An arginine on a helix of the putative flagellum biosynthesis repressor FlbT, from Alphaproteobacteria, stands out in a site otherwise rich in aromatic and aliphatic side chains. The binder is an antibody Fv, with its heavy chain (HC) and light chain (LC) each numbered sequentially. Every structure and binding effect here is computed, and none is measured.

Target: MPLKLTLRRNEKILIGNAVLQNGDAKSEFVVLNHVPVLREKDMMTEEQADTVAKKIYYTILNMYVSPEQERSFHNFYFLLLKQMLVMPLGDEGLDLMMETSEHIIAGDHYKALKSCKKLIDYEAEVLSHGE

Starting design: VH: DVQLQESGPSLVKPSQTLSLTCSVTGDSVSNNIWSWIRKFPGNRLEYMGYVFSFIFPAYNPSLKSRISITRDTSKNQYYLDLNSVTTEDTATYYCANGASGYWGQGTLVTVSA VL: DIVLTQSPATLSVTPGNSVSLSCRASQSVLDSLHWYQQKSHESPRLLIKYADELESGIPSRFRGRGRGTRFRLSINSVETEDFGMYFCQQSATLHPTFGGGTKLEIK

In silico complex, binder last:
Amino acid sequence: MPLKLTLRRNEKILIGNAVLQNGDAKSEFVVLNHVPVLREKDMMTEEQADTVAKKIYYTILNMYVSPEQERSFHNFYFLLLKQMLVMPLGDEGLDLMMETSEHIIAGDHYKALKSCKKLIDYEAEVLSHGE
Amino acid sequence: DVQLQESGPSLVKPSQTLSLTCSVTGDSVSNNIWSWIRKFPGNRLEYMGYVFSFIFPAYNPSLKSRISITRDTSKNQYYLDLNSVTTEDTATYYCANGASGYWGQGTLVTVSA
Amino acid sequence: DIVLTQSPATLSVTPGNSVSLSCRASQSVLDSLHWYQQKSHESPRLLIKYADELESGIPSRFRGRGRGTRFRLSINSVETEDFGMYFCQQSATLHPTFGGGTKLEIK
């Protein structure tokens, strides 16, 4: 499926193995073939990954960009998944964890990142109520 | 196939910044994970941190306030900067490929007044 | 962070005999445990990846096993070139760590 991209001025993006930085004006284009794409807003630093769901997200980012290390990141993902399963999750949390895991197993790390963002939002809701 | 070579000063004064370069041939620093590891006197190894195909470095928590790992894809090099060094930073510094199958020769850096 | 404890600290062996080195993790690393050899004045060399996978070019007298928190490296019929330091390393977290090492020396 073609992917339409709109980049803000100076926005960075990963396309395939290339990191591009947009110029000083808004740009639009369509990616015609299936390649990995990661926008700057979807990036996460290690420092930002301060909850279990955010650590899972950061781990998936590493799987995406480090194929020869993917097996170690899968192991780390499973350890984090165990940690999250002891949280008081409802059916929605469990469904999001299953969706994320299904995408990781299928090798679709971009979709895994998308579903994990929803998991991060859900975790924030659960933790705010648990206070 | 892949070769890594460390370069930089062998002597650094306390409170200065230690700066090392790793030159890579046989692979691109824009791909894979590229690491810095050091060996202290007494044969203790410490994983300092790594950088990968874009700007997601991970650093050893004990070094986080003073370490930076960066790269220059046009030169196919990546770099270690370690700020505010002390004599406890005296070690042999290695660059290594993310899979840890390829290591540089190592470079001894002594921190001394 | 995950602490790796290697034992013994030093192991003296006569060439031709077999040895076994231990690495214990403070928490499960599944199979993300790797073994390195470092001889004097050389860089570390990867021997075993993912607990039991022999790296290309490494002699078959080296064998790894384990899963979870307990791992072993075996060397059948030690040769004179095998003397040196052996380290385990985990990669199951964002902060890889090394064990303290085992020195293999001639008896």

That arginine, R71, forms salt bridges with LC D31 and LC E53. Binder residues always carry a chain label, and unlabelled residues are the target's.

The first mutant pairs HC Y50M with LC D31N. HC Y50 grazes F73, while LC D31 also hydrogen-bonds to N75. With these replacements, predicted binding is down, and no reliable pose emerges. Asparagine cannot keep the salt bridge to R71, a plausible cost, though the methionine may contribute.

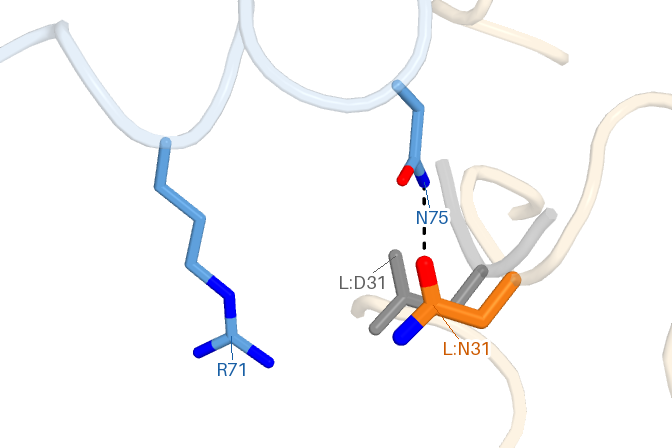
LC D31N beside R71 and N75, with the old side chain gray, the new one orange and target residues blue. Throughout, dashed lines are the polar contacts of just the one model drawn; the text follows the consensus of the predictions, so the two can differ.

HC I33L, HC F56Y and LC Y50E come next. HC I33 rests against Q69 and F73, HC F56 against Y58 and L61, and LC Y50 against R71 and S72, hydrogen-bonding to the latter. So altered, the binder is predicted to bind less readily. Its placement is uncertain, but a hydroxyl may suit the greasy surroundings of HC 56 poorly, and glutamate gives up the broad face of LC Y50.

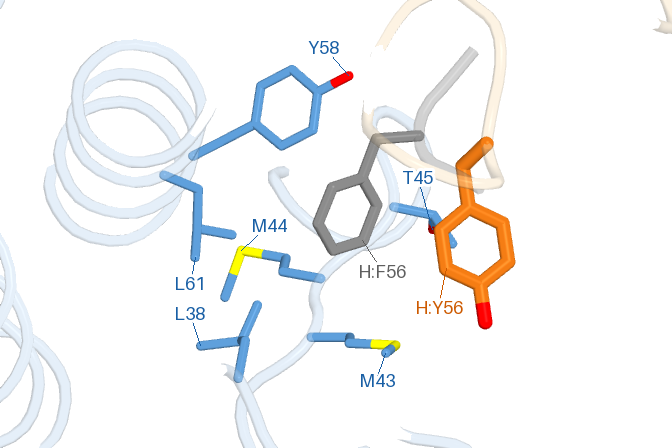
HC F56Y among L38, M43, Y58 and L61.

HC F56Y appears again with HC I33V and LC L30A, where the leucine lies against N75 and L79. Bearing these substitutions, the binder is expected to bind less strongly. No trustworthy structure results. The tyrosine is again a suspect, as is the nonpolar surface lost with alanine.

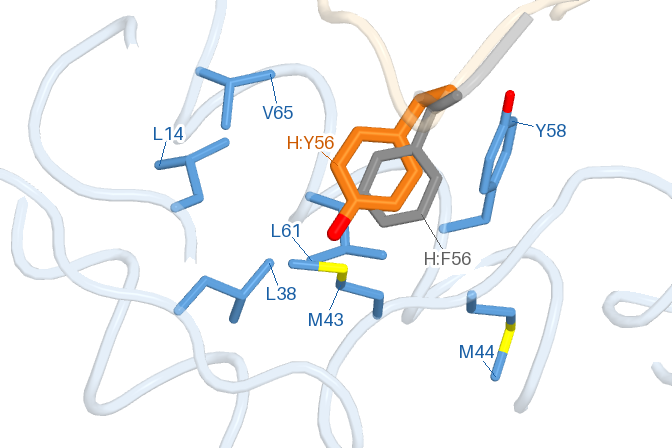
HC F56Y with L14, L38, Y58, L61 and V65.

Another mutant combines HC F56V, LC S32F and LC Y50Q, replacing both interface rings just described and a serine that hydrogen-bonds to N75. Carrying them, the binder should attach less firmly, by prediction. The pose is unresolved. Valine may underfill the space beside L61, and phenylalanine cannot make the serine's bond.

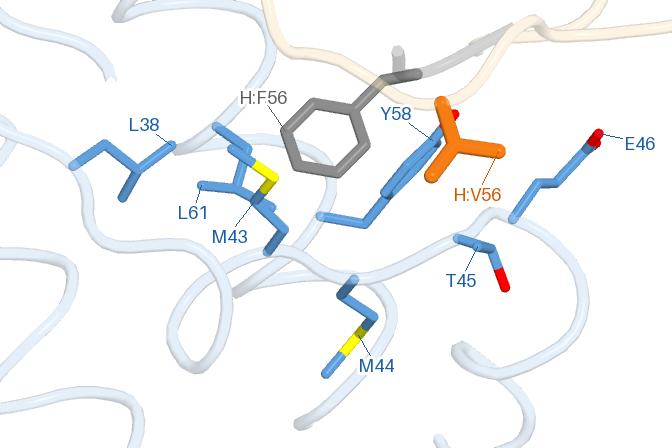
HC F56V, laid onto the earlier pose, near L38, Y58 and L61.

HC I33A, LC L30F and LC Y50K alter the residues facing Q69 and F73, N75 and L79, and R71 and S72, respectively. Computed binding is down, with no dependable pose. Lysine would bring positive charge near R71, although either companion could matter too. The starting sequence remains the working design.

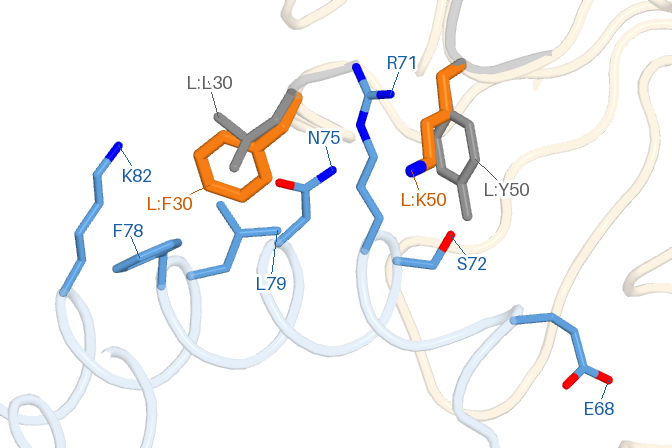
LC L30F and LC Y50K, laid onto the earlier pose, near R71, S72, N75 and L79.

The next replacements are HC F52R, HC I55P and LC A92V. HC F52 leans on V65, HC I55 has no steady contact, and LC A92 skims F76 and L79. The binder is now predicted to bind more readily, and this becomes the working design. HC R52 hydrogen-bonds to N62, HC P55 brushes Y58, and LC V92 settles against N75 and L79. Elsewhere, HC K64 gains a salt bridge to E47 and LC L30 reaches F78. Fuller packing and new polar bonds probably help, but no single replacement can be credited.

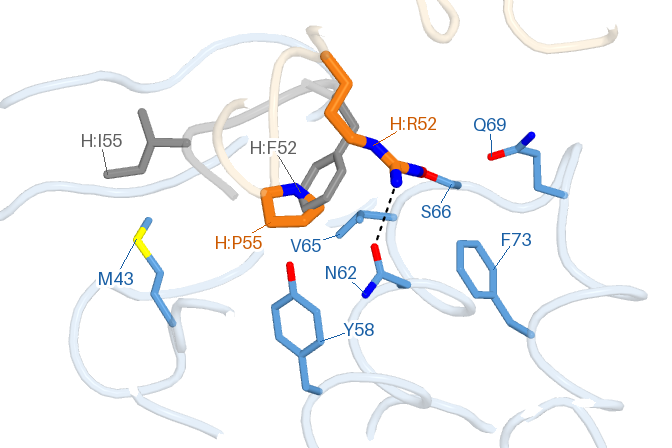
HC F52R and HC I55P with Y58, N62, V65 and S66.

HC N32R, LC S32R and LC V92T change a light touch on E68, a hydrogen bond to N75, and the new packing on N75 and L79. Bearing them, the binder is modelled to bind far less strongly, and it finds no convincing pose. Arginine at LC 32 may crowd the helix and repel R71, while threonine puts a hydroxyl near L79.

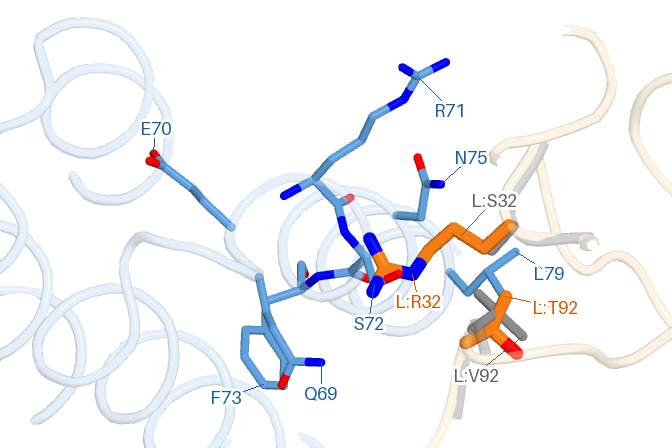
LC S32R and LC V92T, laid onto the earlier pose, near R71, S72, N75 and L79.

HC N32H, HC I33T and the reversion HC P55I replace residues that skim E68, rest on Q69 and brush Y58. This mutant is expected to attach about as firmly as the working design, which stays. The histidine lies against E68, the threonine hydrogen-bonds to Q69, the isoleucine meets V19, and HC R52 reaches F73. These contacts bring no net gain, suggesting some latitude at these positions.

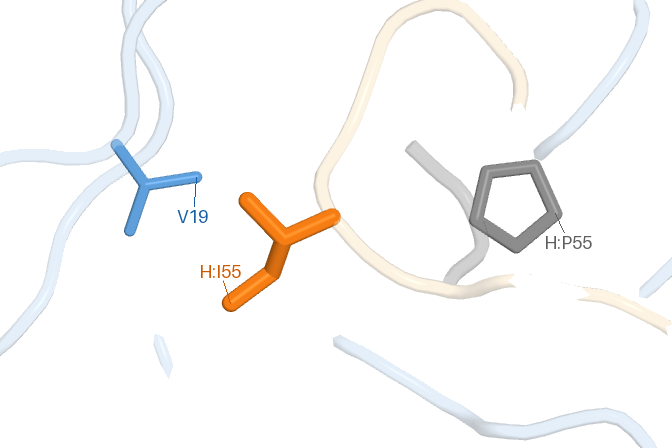
HC P55I beside V19, with the old binder laid onto the new pose.

HC R52L and HC F54P remove the hydrogen bond to N62 and a ring now lying against M43, L61 and V65. Predicted binding is down, and the complex cannot be placed with confidence. Leucine cannot donate that bond, and proline covers less nonpolar surface while constraining the loop, so either may be responsible.

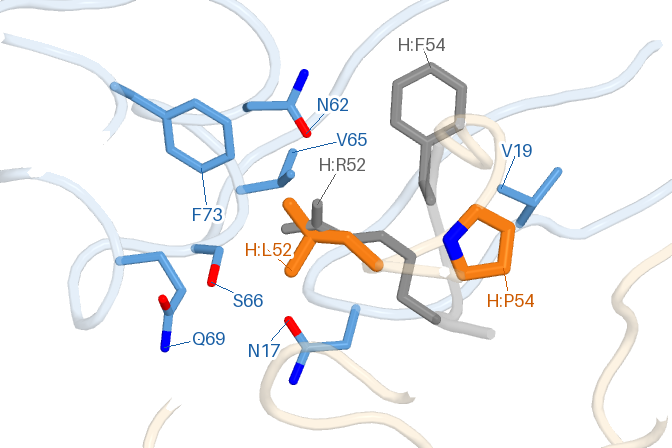
HC F54P and HC R52L near V19, N62, V65 and F73.

LC E53Y, LC T93V and LC L94R follow. The glutamate pairs with R71, the threonine touches F76, and the leucine sits against E46, Y58 and F76. The binder is now computed to bind far less readily. There is no reliable structure to inspect, but losing a salt bridge and pushing a charge among aromatic rings are both likely costs.

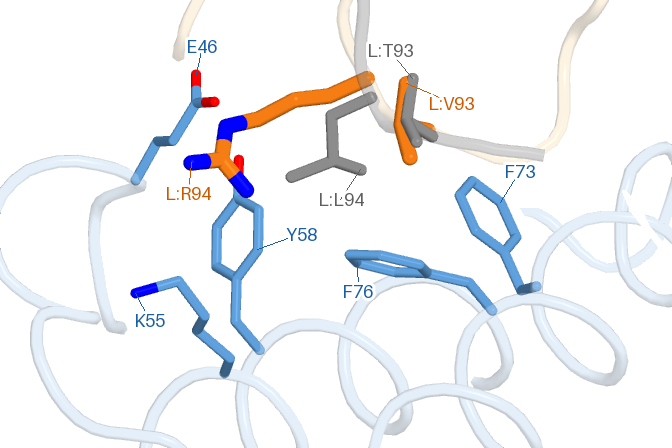
LC L94R and LC T93V, laid onto the earlier pose, near E46, Y58, F73 and F76.

In HC I33P, HC P57I and LC P96Y, only the old isoleucine has a steady partner, Q69. Bearing these substitutions, the binder is predicted to bind more strongly and becomes the working design. HC P33 only grazes Q69, HC I57 grazes E46 and Y58, and LC Y96 has no lasting contact. HC F54 leaves V65 and gains T45, and HC P55 meets M43 and M44, while the HC R52 bond to N62 and the HC K64 bridge to E47 disappear. The contacts do not explain the gain well, and moving prolines may reshape the loops.

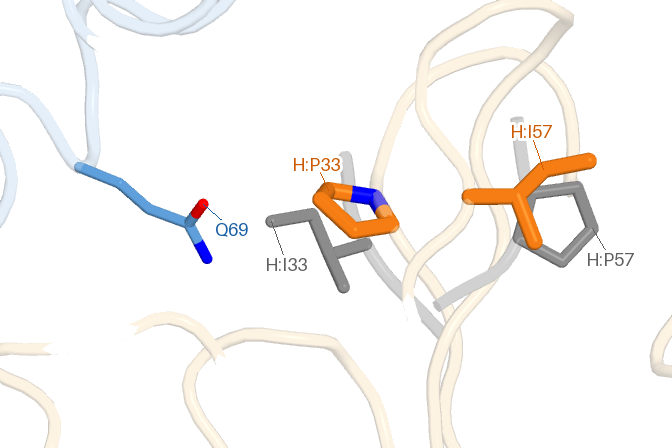
HC I33P and HC P57I, with Q69.

HC F54L, LC D31R and LC V92A replace the ring on T45, the aspartate bound to R71 and N75, and the valine against N75, F76 and L79. Carrying them, the binder is expected to attach far less firmly, with no credible pose. The charge reversal facing R71 is an obvious suspect, consistent with the earlier LC D31N mutant, but both other replacements also trim packing.

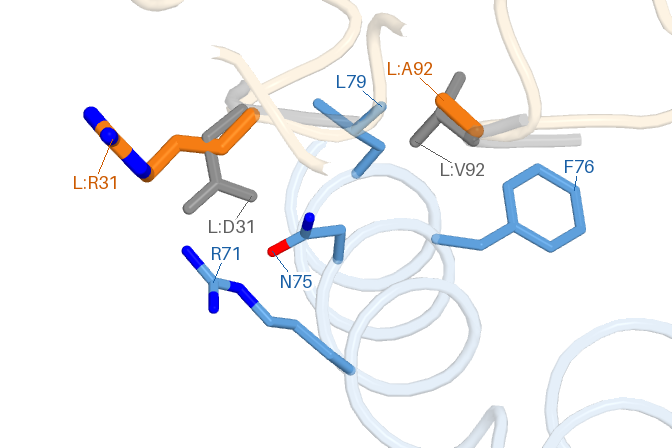
LC V92A and LC D31R, laid onto the earlier pose, near R71, N75, F76 and L79.

HC N32L and LC Y50M change the slight contact with E68 and the tyrosine that lies along R71 and bonds to S72. Modelled binding is essentially flat, so the working design stays. The leucine has no steady partner, and the methionine keeps the R71 contact without the hydrogen bond. LC S91 loses its backbone bond to S72, and LC L94 leaves Y58. Nonpolar contact with R71 may therefore matter more at LC 50 than the hydroxyl, which fits the poorer glutamate, glutamine and lysine mutants.

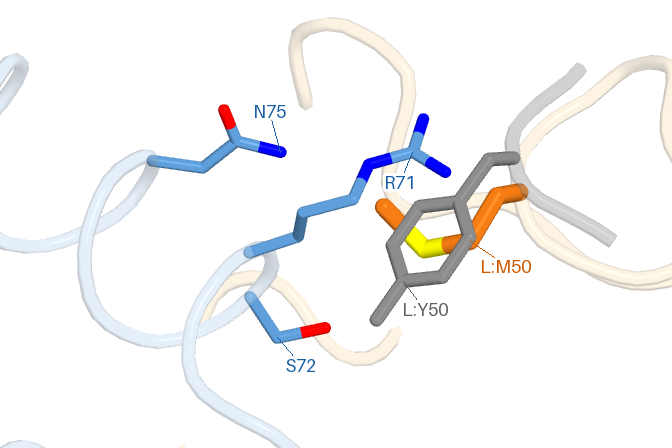
LC Y50M with R71, S72 and N75.

HC A58S and HC S100L replace an alanine that just reaches E46 and a serine with no steady contact. The binder is now predicted to bind more readily, and both are kept. HC S58 hydrogen-bonds to E46, while HC L100 finds no lasting partner. Q69 gains hydrogen bonds from the HC G98 backbone and LC Y96. The serine plausibly satisfies the carboxylate, and the leucine may help indirectly by positioning CDR-H3.

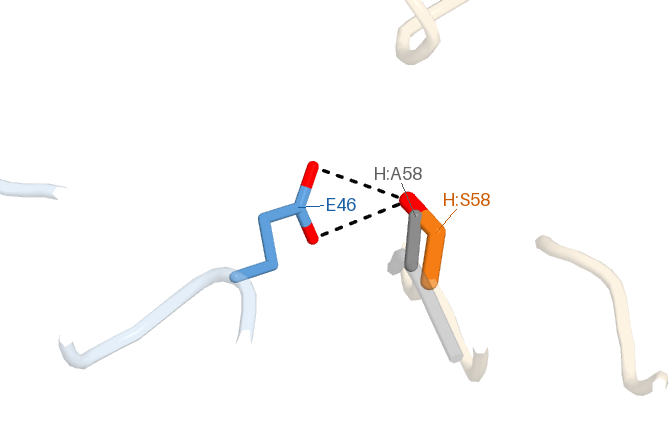
HC A58S beside E46.

This mutant is the best overall, with a confidently modelled interface and predicted binding far above the start. It carries HC I33P, F52R, I55P, P57I, A58S and S100L, with LC A92V and P96Y.

Final design: VH: DVQLQESGPSLVKPSQTLSLTCSVTGDSVSNNPWSWIRKFPGNRLEYMGYVRSFPFISYNPSLKSRISITRDTSKNQYYLDLNSVTTEDTATYYCANGALGYWGQGTLVTVSA VL: DIVLTQSPATLSVTPGNSVSLSCRASQSVLDSLHWYQQKSHESPRLLIKYADELESGIPSRFRGRGRGTRFRLSINSVETEDFGMYFCQQSVTLHYTFGGGTKLEIK

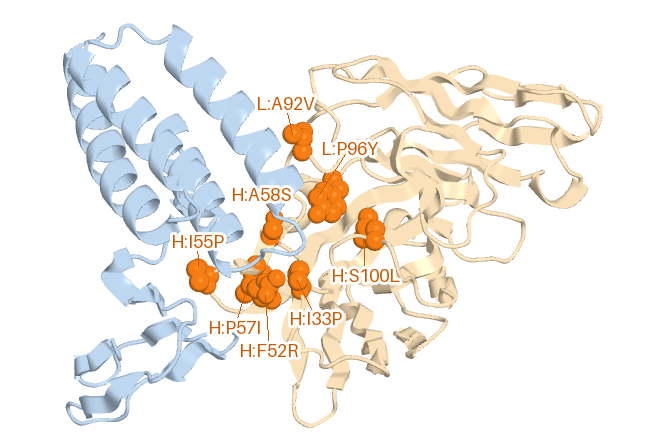
The final complex, with the target pale blue, the binder pale orange and side chains changed from the start as orange spheres.

The predictions favor acids at LC 31 and LC 53 facing R71, with tyrosine or methionine alongside at LC 50. S72 and N75 suit small hydrogen-bonding residues, such as the serines at LC 32 and LC 91. Aliphatic side chains at LC 30, 92 and 94 cover the surface formed by Y58, F73, F76, F78 and L79. On the heavy chain, the predictions favor phenylalanine at HC 56 against L14, L38, L61 and V65, and at HC 54 beside M43 and T45, where HC P55 also sits. Polar partners complete the final model: HC R52 for S66 and E68, HC S58 for E46, HC K64 once more for E47, and LC Y96 and the HC G98 backbone for Q69.

HC 32 and HC 33 appear more forgiving. The changes to avoid are lost acids or added positive charge near R71, bulk at LC 32, charge at LC 94, a smaller or more polar residue at LC 92, and replacement of either CDR-H2 phenylalanine. Every mutant combines replacements, so these preferences remain inferences.